A helical surface that mixes charged side chains with nonpolar ones poses a double problem: a binder must cover the greasy patches while accommodating the charges around them. Here that surface belongs to an Enterobacterales protein with a lysozyme inhibitor LprI-like N-terminal domain, and the binder is a nanobody. All structures and binding effects are computed rather than measured.

Target: MDMNRLLSLSIYIITLQASFSAYAINDCSKETSDPAVFTCAENNKDVAEKNLNHEYLAAKKRIEDLFSHEADVKKEYLTNFIESQRGWLKYRDGQCKLYAHVADKNSNPYIVFTNHCIAQLDEDRSKQLKEIPYD

Starting nanobody: QVQLVESGGGLVQPGGSLRLSCAASGFTLSSYLMSWVRQAPGEGFEWVSSILRRGSVFDGDSAKGRFTTSRDDAKNTLYLQMSNLQPEDTGVYYCATSESDVISGDYDSWGQGTQVTVSS

Predicted complex (target, then binder):
Amino acid sequence: MDMNRLLSLSIYIITLQASFSAYAINDCSKETSDPAVFTCAENNKDVAEKNLNHEYLAAKKRIEDLFSHEADVKKEYLTNFIESQRGWLKYRDGQCKLYAHVADKNSNPYIVFTNHCIAQLDEDRSKQLKEIPYD
Amino acid sequence: QVQLVESGGGLVQPGGSLRLSCAASGFTLSSYLMSWVRQAPGEGFEWVSSILRRGSVFDGDSAKGRFTTSRDDAKNTLYLQMSNLQPEDTGVYYCATSESDVISGDYDSWGQGTQVTVSS
């Protein structure tokens, strides 16, 4: 197996491990200290938002390609797509305020709960974005 | 007072390079998602790139391989290094802020823009 094939397979294997690690959120309940839980939740949010942005842009590209020869349909679908994402973001932020309400707003647990909620909703939204556009 | 001021635009030949700057005052750039957005004559706005608060960069299709977005936190300045410019890159380039690290096409504050013109 040549170095380029091994690099491609290593990128595949490393990308699979990095895809599992880079785009997956971790179970923070297994951490044994408050600083570790805080860092875990923060990293989960960062990973989930990076993946969300990737999936949003990928879906936008698929829409543009699907309707590349129908400008009016493309414009309408993209308008609805963008408005859907904006509405979803408002929903996410409100929902996560409800989720984090169990903690004092000036506390680290409030931040942990907020970041956990964001990461979960971002992951769910990313799955929905993968299905767009509907044909 | 929150302000974004773009600069570095100008007239350039096809294949040329420009470096745009966006100087921010009244807030810290690294606390926001920052984006470059452009508008060609007679067209709508086109998202060019974004840099997230922790420094990850996302590029639009028009920017991939040609444009580099960066941020200098000490100068509170966002940059767009453009290379291999083509006539379709002509337009007004804006920097804009968003409250979250979610790319959604919703921007809270805009600069006044800087003109980029690519013509032979």

Numbering is sequential along each chain. Swaps are always in the binder, and target residues are marked as such. Each mutant is compared with the baseline, the best design so far.

Problem: Is predicted binding diminished in the I103R mutant?

Solution: Yes, sharply. In CDR3, Ile103 packs against target Asn53, Tyr56 and Leu57, and its backbone hydrogen-bonds to that asparagine. With arginine, no reliable pose emerges. A long, charged side chain probably suits this largely nonpolar patch poorly.

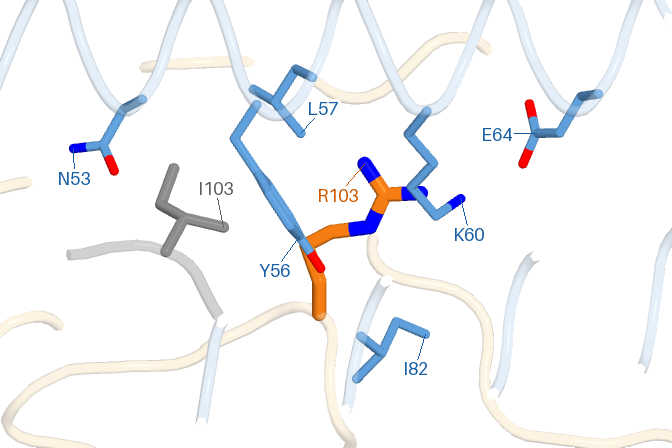
I103R overlaid on the baseline pose near target Asn53, Tyr56 and Leu57, with the old side chain gray, the new orange and target residues blue. The close-ups each come from a single predicted structure, whose polar contacts are dashed; a bond that most other predictions lack is treated as absent in the text.

Problem: Is L52Q worth making?

Solution: Probably, yes; a gain in binding is predicted. Binder Leu52, in CDR2, only grazes target Lys50 and Asn53, whereas glutamine rests against the lysine. Binder Arg54 also gains a hydrogen bond to target Asn43. An amide may suit these polar surroundings better. L52Q enters the baseline.

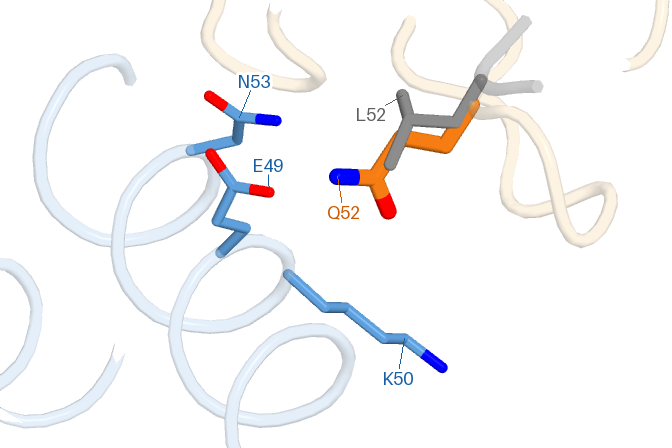
L52Q beside target Glu49, Lys50 and Asn53.

Problem: If the baseline acquires Q52K + G105D, which way does predicted binding move?

Solution: Far downward. Gln52 had touched target Lys50, and the Gly105 backbone had hydrogen-bonded to target Arg86; now the complex cannot be placed reliably. Repulsion between lysines is plausible, but either swap could be responsible.

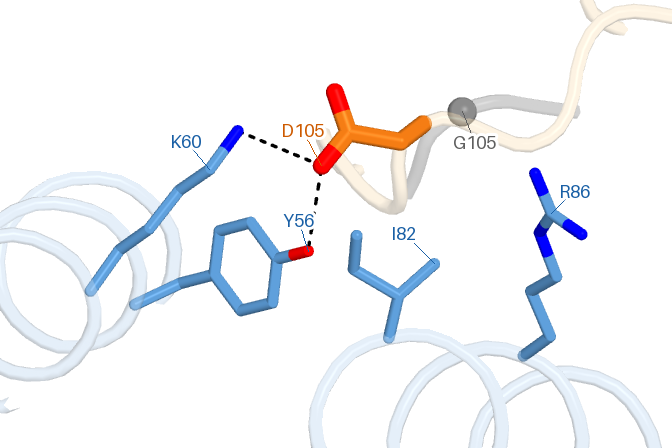
G105D near target Lys60, Ile82 and Arg86.

Problem: Does I103T leave predicted binding unchanged?

Solution: No, it falls steeply, with no dependable pose. Threonine keeps isoleucine's branching but is shorter and polar, so it probably covers target Asn53 and Tyr56 less well.

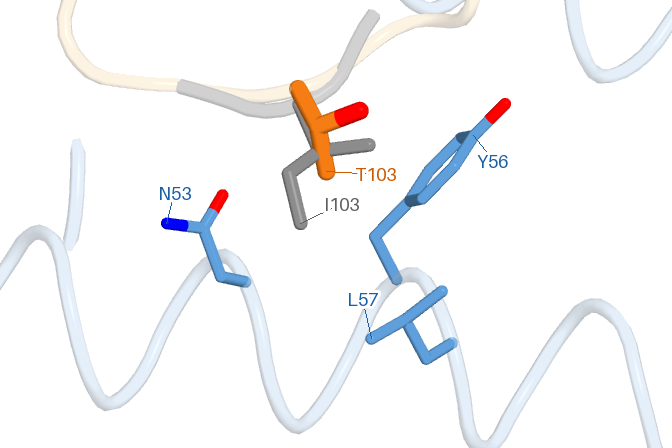
I103T near target Asn53, Tyr56 and Leu57.

Problem: Is predicted binding diminished in the S56D + S104T mutant?

Solution: No, it is enhanced. Like serine, binder Asp56 lies against target Lys50, but it adds a salt bridge, while Gln52 loses its packing there. Thr104 preserves the backbone hydrogen bond to target Arg86. This mutant cannot apportion the credit, and both swaps are carried forward.

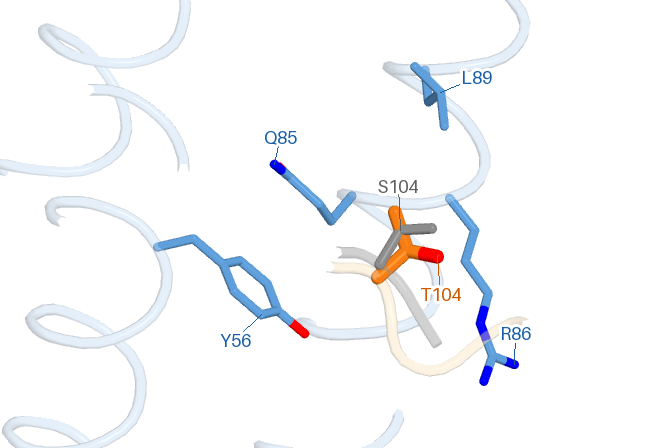
S104T near target Gln85, Arg86 and Leu89.

Problem: Is S100Y + I103G worthwhile?

Solution: Probably not; a large loss is predicted, and the pose becomes uncertain. Ser100 only brushes target Glu49, Leu89 and Arg92, so tyrosine adds bulk at the margin. Glycine removes the side chain covering target Asn53 and Tyr56. Either change could hurt.

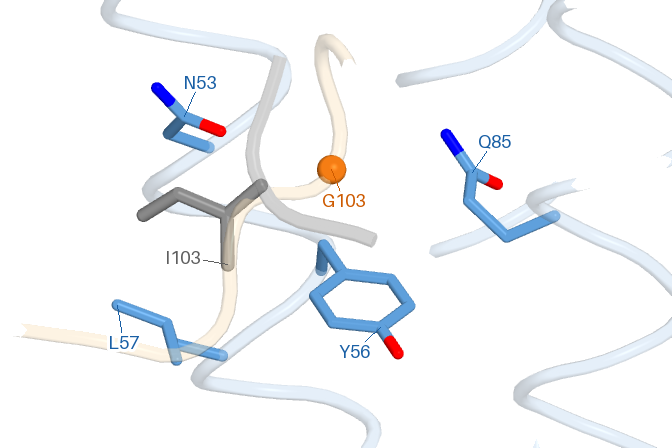
I103G near target Asn53, Tyr56 and Leu57.

Problem: Supposing the baseline takes on D106L, where does binding go?

Solution: Downward, by prediction. Aspartate and leucine both pack against target Arg86, so the contacts do not explain the loss. The carboxylate may attract the arginine even without a salt bridge.

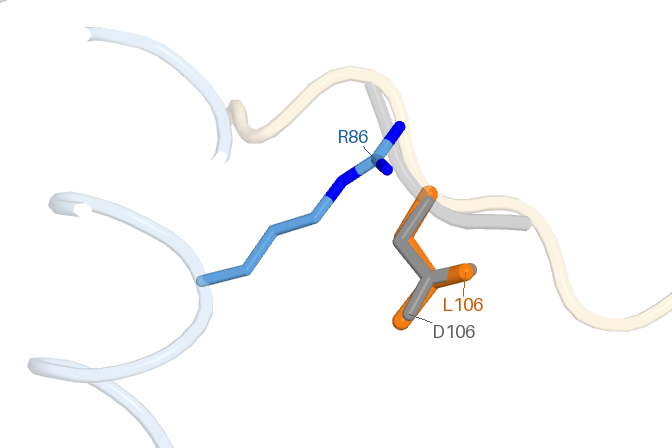
D106L beside target Arg86.

Problem: Does Q52L + F58L leave predicted binding unchanged?

Solution: No, it drops greatly. Phe58 in CDR2 spans target Lys50, Asn53, His54 and Leu57, while leucine reaches only the asparagine. Binder position 52 goes from a glancing touch to no stable contact. New CDR3 contacts, including a salt bridge from Asp106 to target Arg86, do not compensate. Losing the broad ring is a likely cause, though the earlier favorable L52Q is also undone.

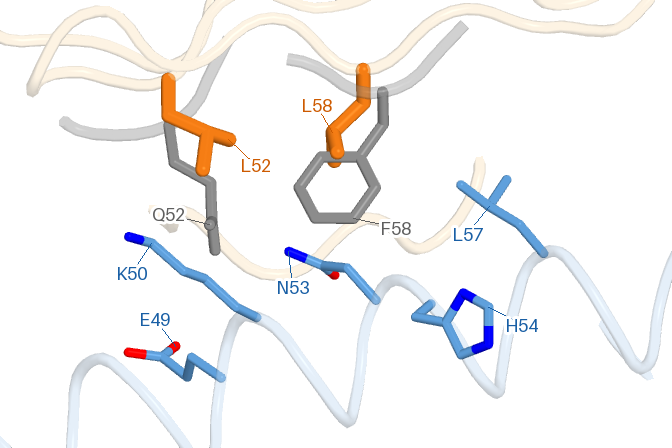
Q52L + F58L near target Lys50, Asn53, His54 and Leu57.

Problem: Is predicted binding diminished in the G105M mutant?

Solution: No, it improves. Methionine keeps glycine's backbone hydrogen bond to target Arg86 and adds packing on target Lys60 and Ile82. Ile103 also regains contact with target Leu57, and Thr104 settles against the arginine, although Arg54 loses its bond to target Asn43. The flexible nonpolar chain seems to fill unused space. G105M joins the baseline.

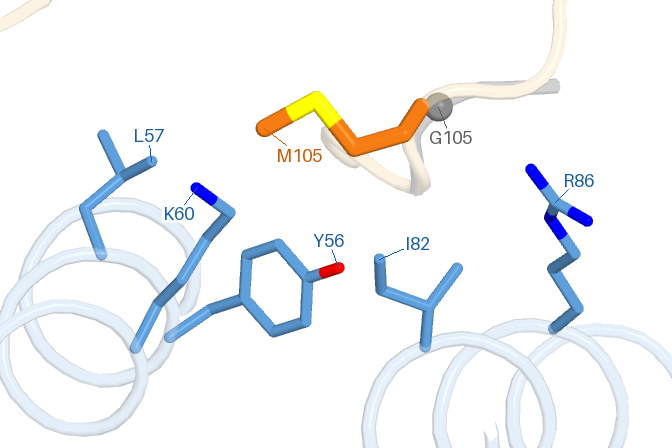
G105M among target Lys60, Ile82 and Arg86.

Problem: Is R54D worth adopting?

Solution: Probably not; binding is predicted to fall. Arg54 in CDR2 packs on target Asp46 and forms a salt bridge with it. Aspartate pairs with target Lys50 instead. The exchange may be poor because that lysine already has binder Asp56 as a partner, while the target aspartate loses its own.

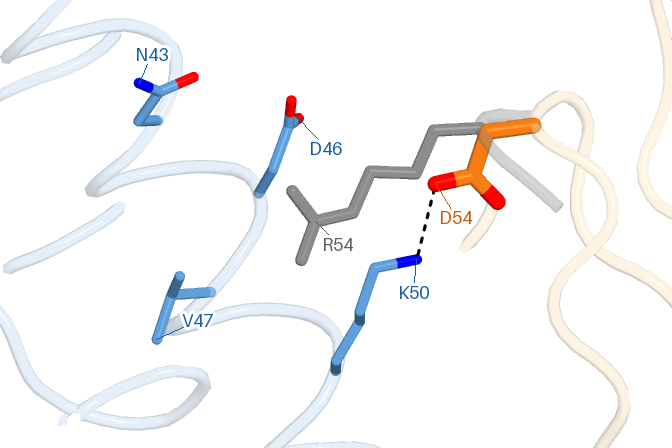
R54D near target Asp46 and Lys50.

Problem: If the baseline gains F58V + S100F, which way does predicted binding shift?

Solution: Steeply down. Phe100 extends serine's contact with target Leu89 to target Arg86 and Lys90, but Val58 merely skims target Asn53, abandoning the rest of the ring's patch. Backbone hydrogen bonds from Asp101 to target Asn53 and from Thr104 to target Arg86 also vanish. Both lost packing and a displaced CDR3 could contribute.

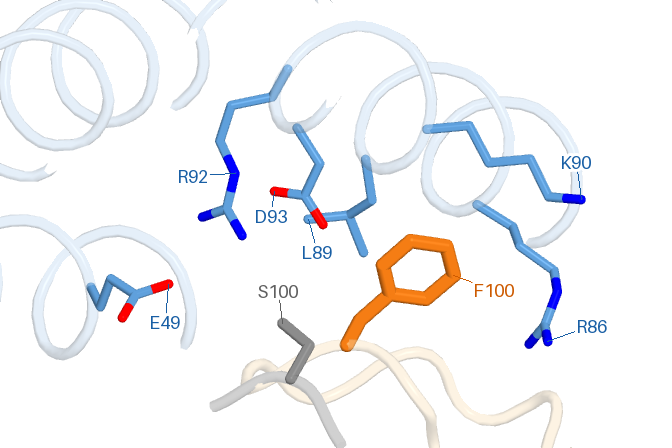
S100F near target Arg86, Leu89 and Lys90.

Problem: Does M105N leave predicted binding unchanged?

Solution: No, it falls a long way. Asparagine retains the backbone bond to target Arg86 but gives up target Lys60 and Ile82, and Ile103 slips off target Leu57. A short polar group apparently cannot replace methionine's nonpolar reach.

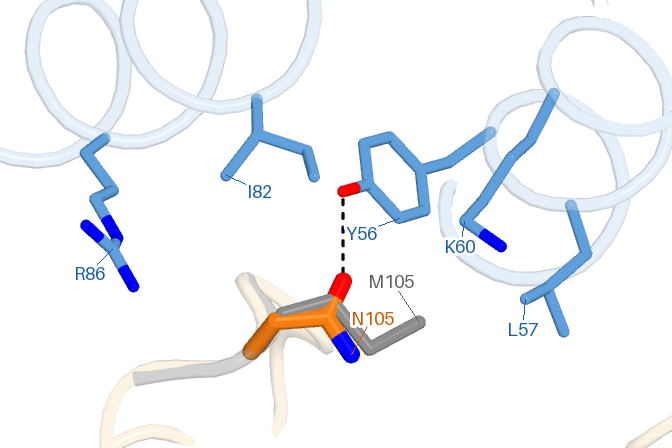
M105N near target Lys60, Ile82 and Arg86.

Problem: Is predicted binding diminished in the F58Y + I103L mutant?

Solution: Yes, severely. Leu103 keeps isoleucine's contacts, and Tyr58 keeps phenylalanine's except for target Lys50. Met105 loses target Lys60. These modest changes hardly explain so large a drop; exact shape may matter at either swapped position.

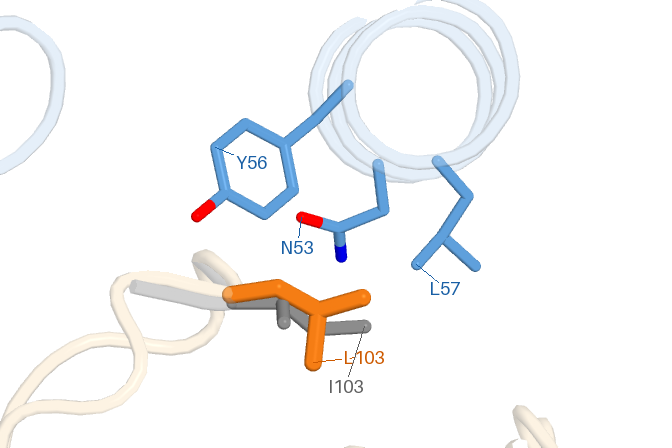
I103L against target Asn53, Tyr56 and Leu57.

Problem: With Met105 now present, is D106L worthwhile?

Solution: Probably not; a decline is again predicted. Leucine adds target Ile82 to the existing contact with target Arg86, but Thr104 and Met105 lose their backbone bonds to that arginine and gain contacts with target Tyr56. Aspartate may help hold the loop by the positive charge.

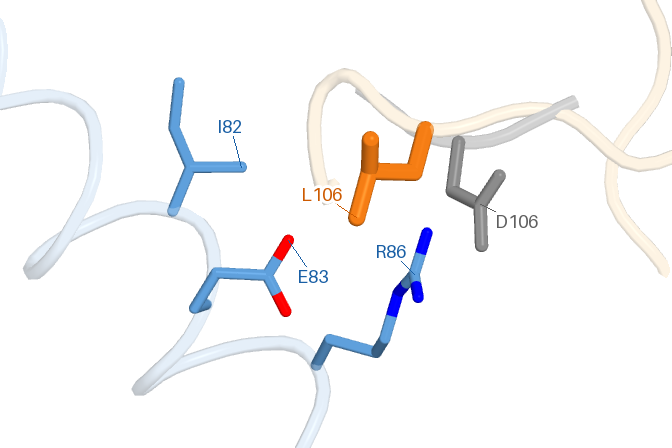
D106L near target Ile82 and Arg86.

Problem: Should the baseline acquire D56K + D106N, where does predicted binding head?

Solution: Far down, with no trustworthy pose. Lysine replaces the salt-bridge partner of target Lys50 with a like charge, and asparagine removes the negative charge beside target Arg86. Both look unfavorable, but their effects cannot be separated.

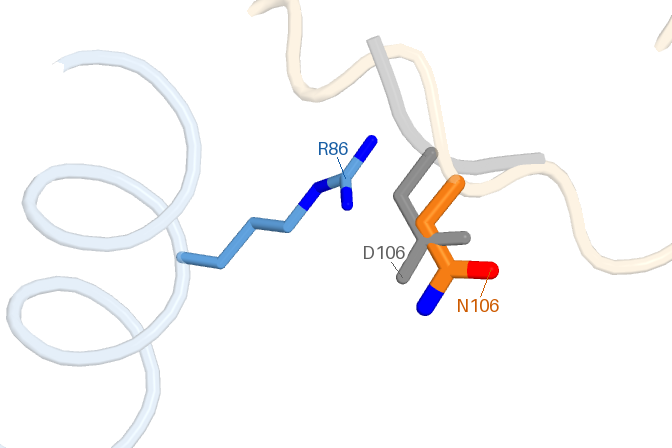
D106N overlaid on the baseline pose beside target Arg86.

Problem: Does D56S leave predicted binding unchanged?

Solution: Yes, essentially. Serine still packs on target Lys50, though the salt bridge disappears and Ile103 loses target Leu57. That bridge seems to add little overall, perhaps because water competes for exposed charges. The baseline keeps Asp56.

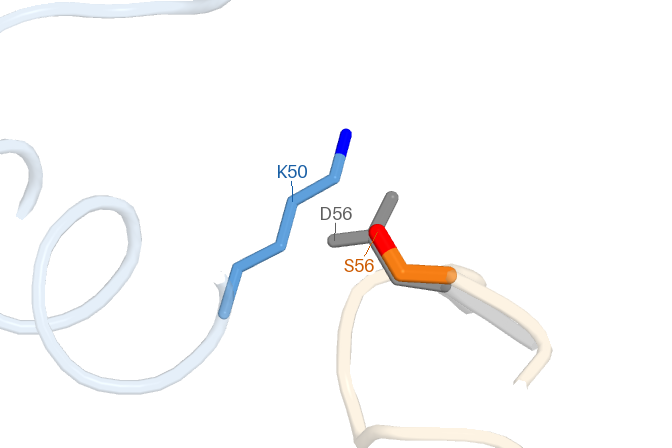
D56S beside target Lys50.

Problem: Is predicted binding diminished in the T104S mutant?

Solution: Yes. Serine keeps the backbone bond to target Arg86 but loses threonine's packing on target Arg86 and Leu89, and Ile103 loses target Leu57. New polar links, from Arg53 to target Glu49 and Arg54 to target Asn43, do not compensate. Threonine's methyl group appears useful, suggesting that S104T supplied most of the earlier paired gain.

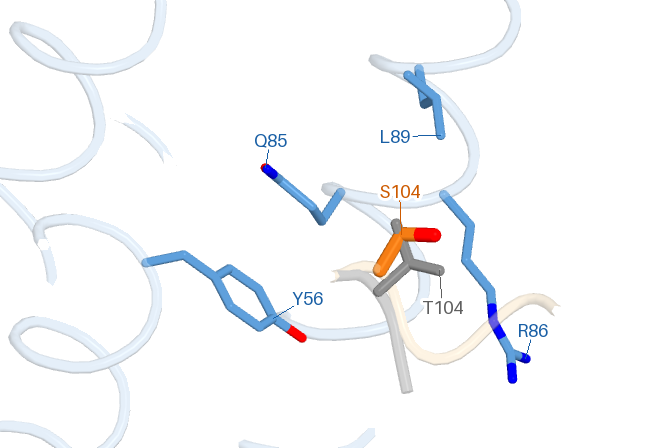
T104S near target Arg86 and Leu89.

The best design carries L52Q + S56D + S104T + G105M. It has a confidently modelled interface and is predicted to bind far better than the starting nanobody.

Final nanobody: QVQLVESGGGLVQPGGSLRLSCAASGFTLSSYLMSWVRQAPGEGFEWVSSIQRRGDVFDGDSAKGRFTTSRDDAKNTLYLQMSNLQPEDTGVYYCATSESDVITMDYDSWGQGTQVTVSS

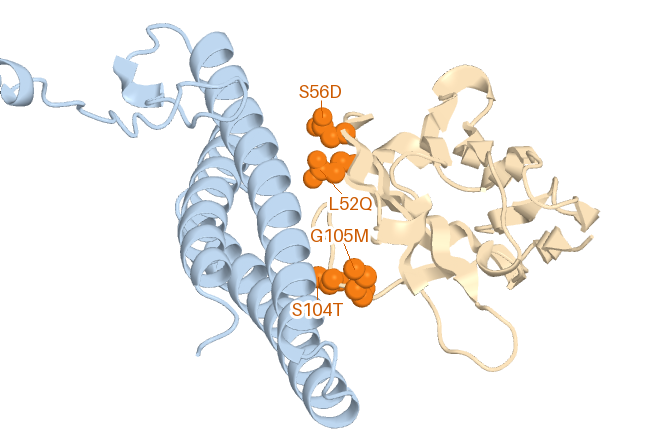
The final complex, with the target pale blue, the binder pale orange and side chains that differ from the start as orange spheres.

The predictions favor close nonpolar packing across this target's helices. In CDR3, that means Ile103 over target Asn53, Tyr56 and Leu57, Thr104 against target Arg86 and Leu89, and Met105 reaching target Lys60 and Ile82, with the loop's backbone bonded to target Asn53 and Arg86. In CDR2, they favor keeping Phe58 across target Lys50, His54 and Leu57, although it was only ever swapped alongside another residue.

Around that core, the predictions prefer Arg54 opposite target Asp46, Asp106 beside target Arg86 and glutamine at binder position 52, while binder position 56 accepts aspartate or serine. They disfavor arginine or threonine at 103, serine at 104, asparagine at 105, aspartate at 54 and leucine at 106. Paired swaps also caution, less conclusively, against aromatic bulk at 100 and against lysines facing target Lys50.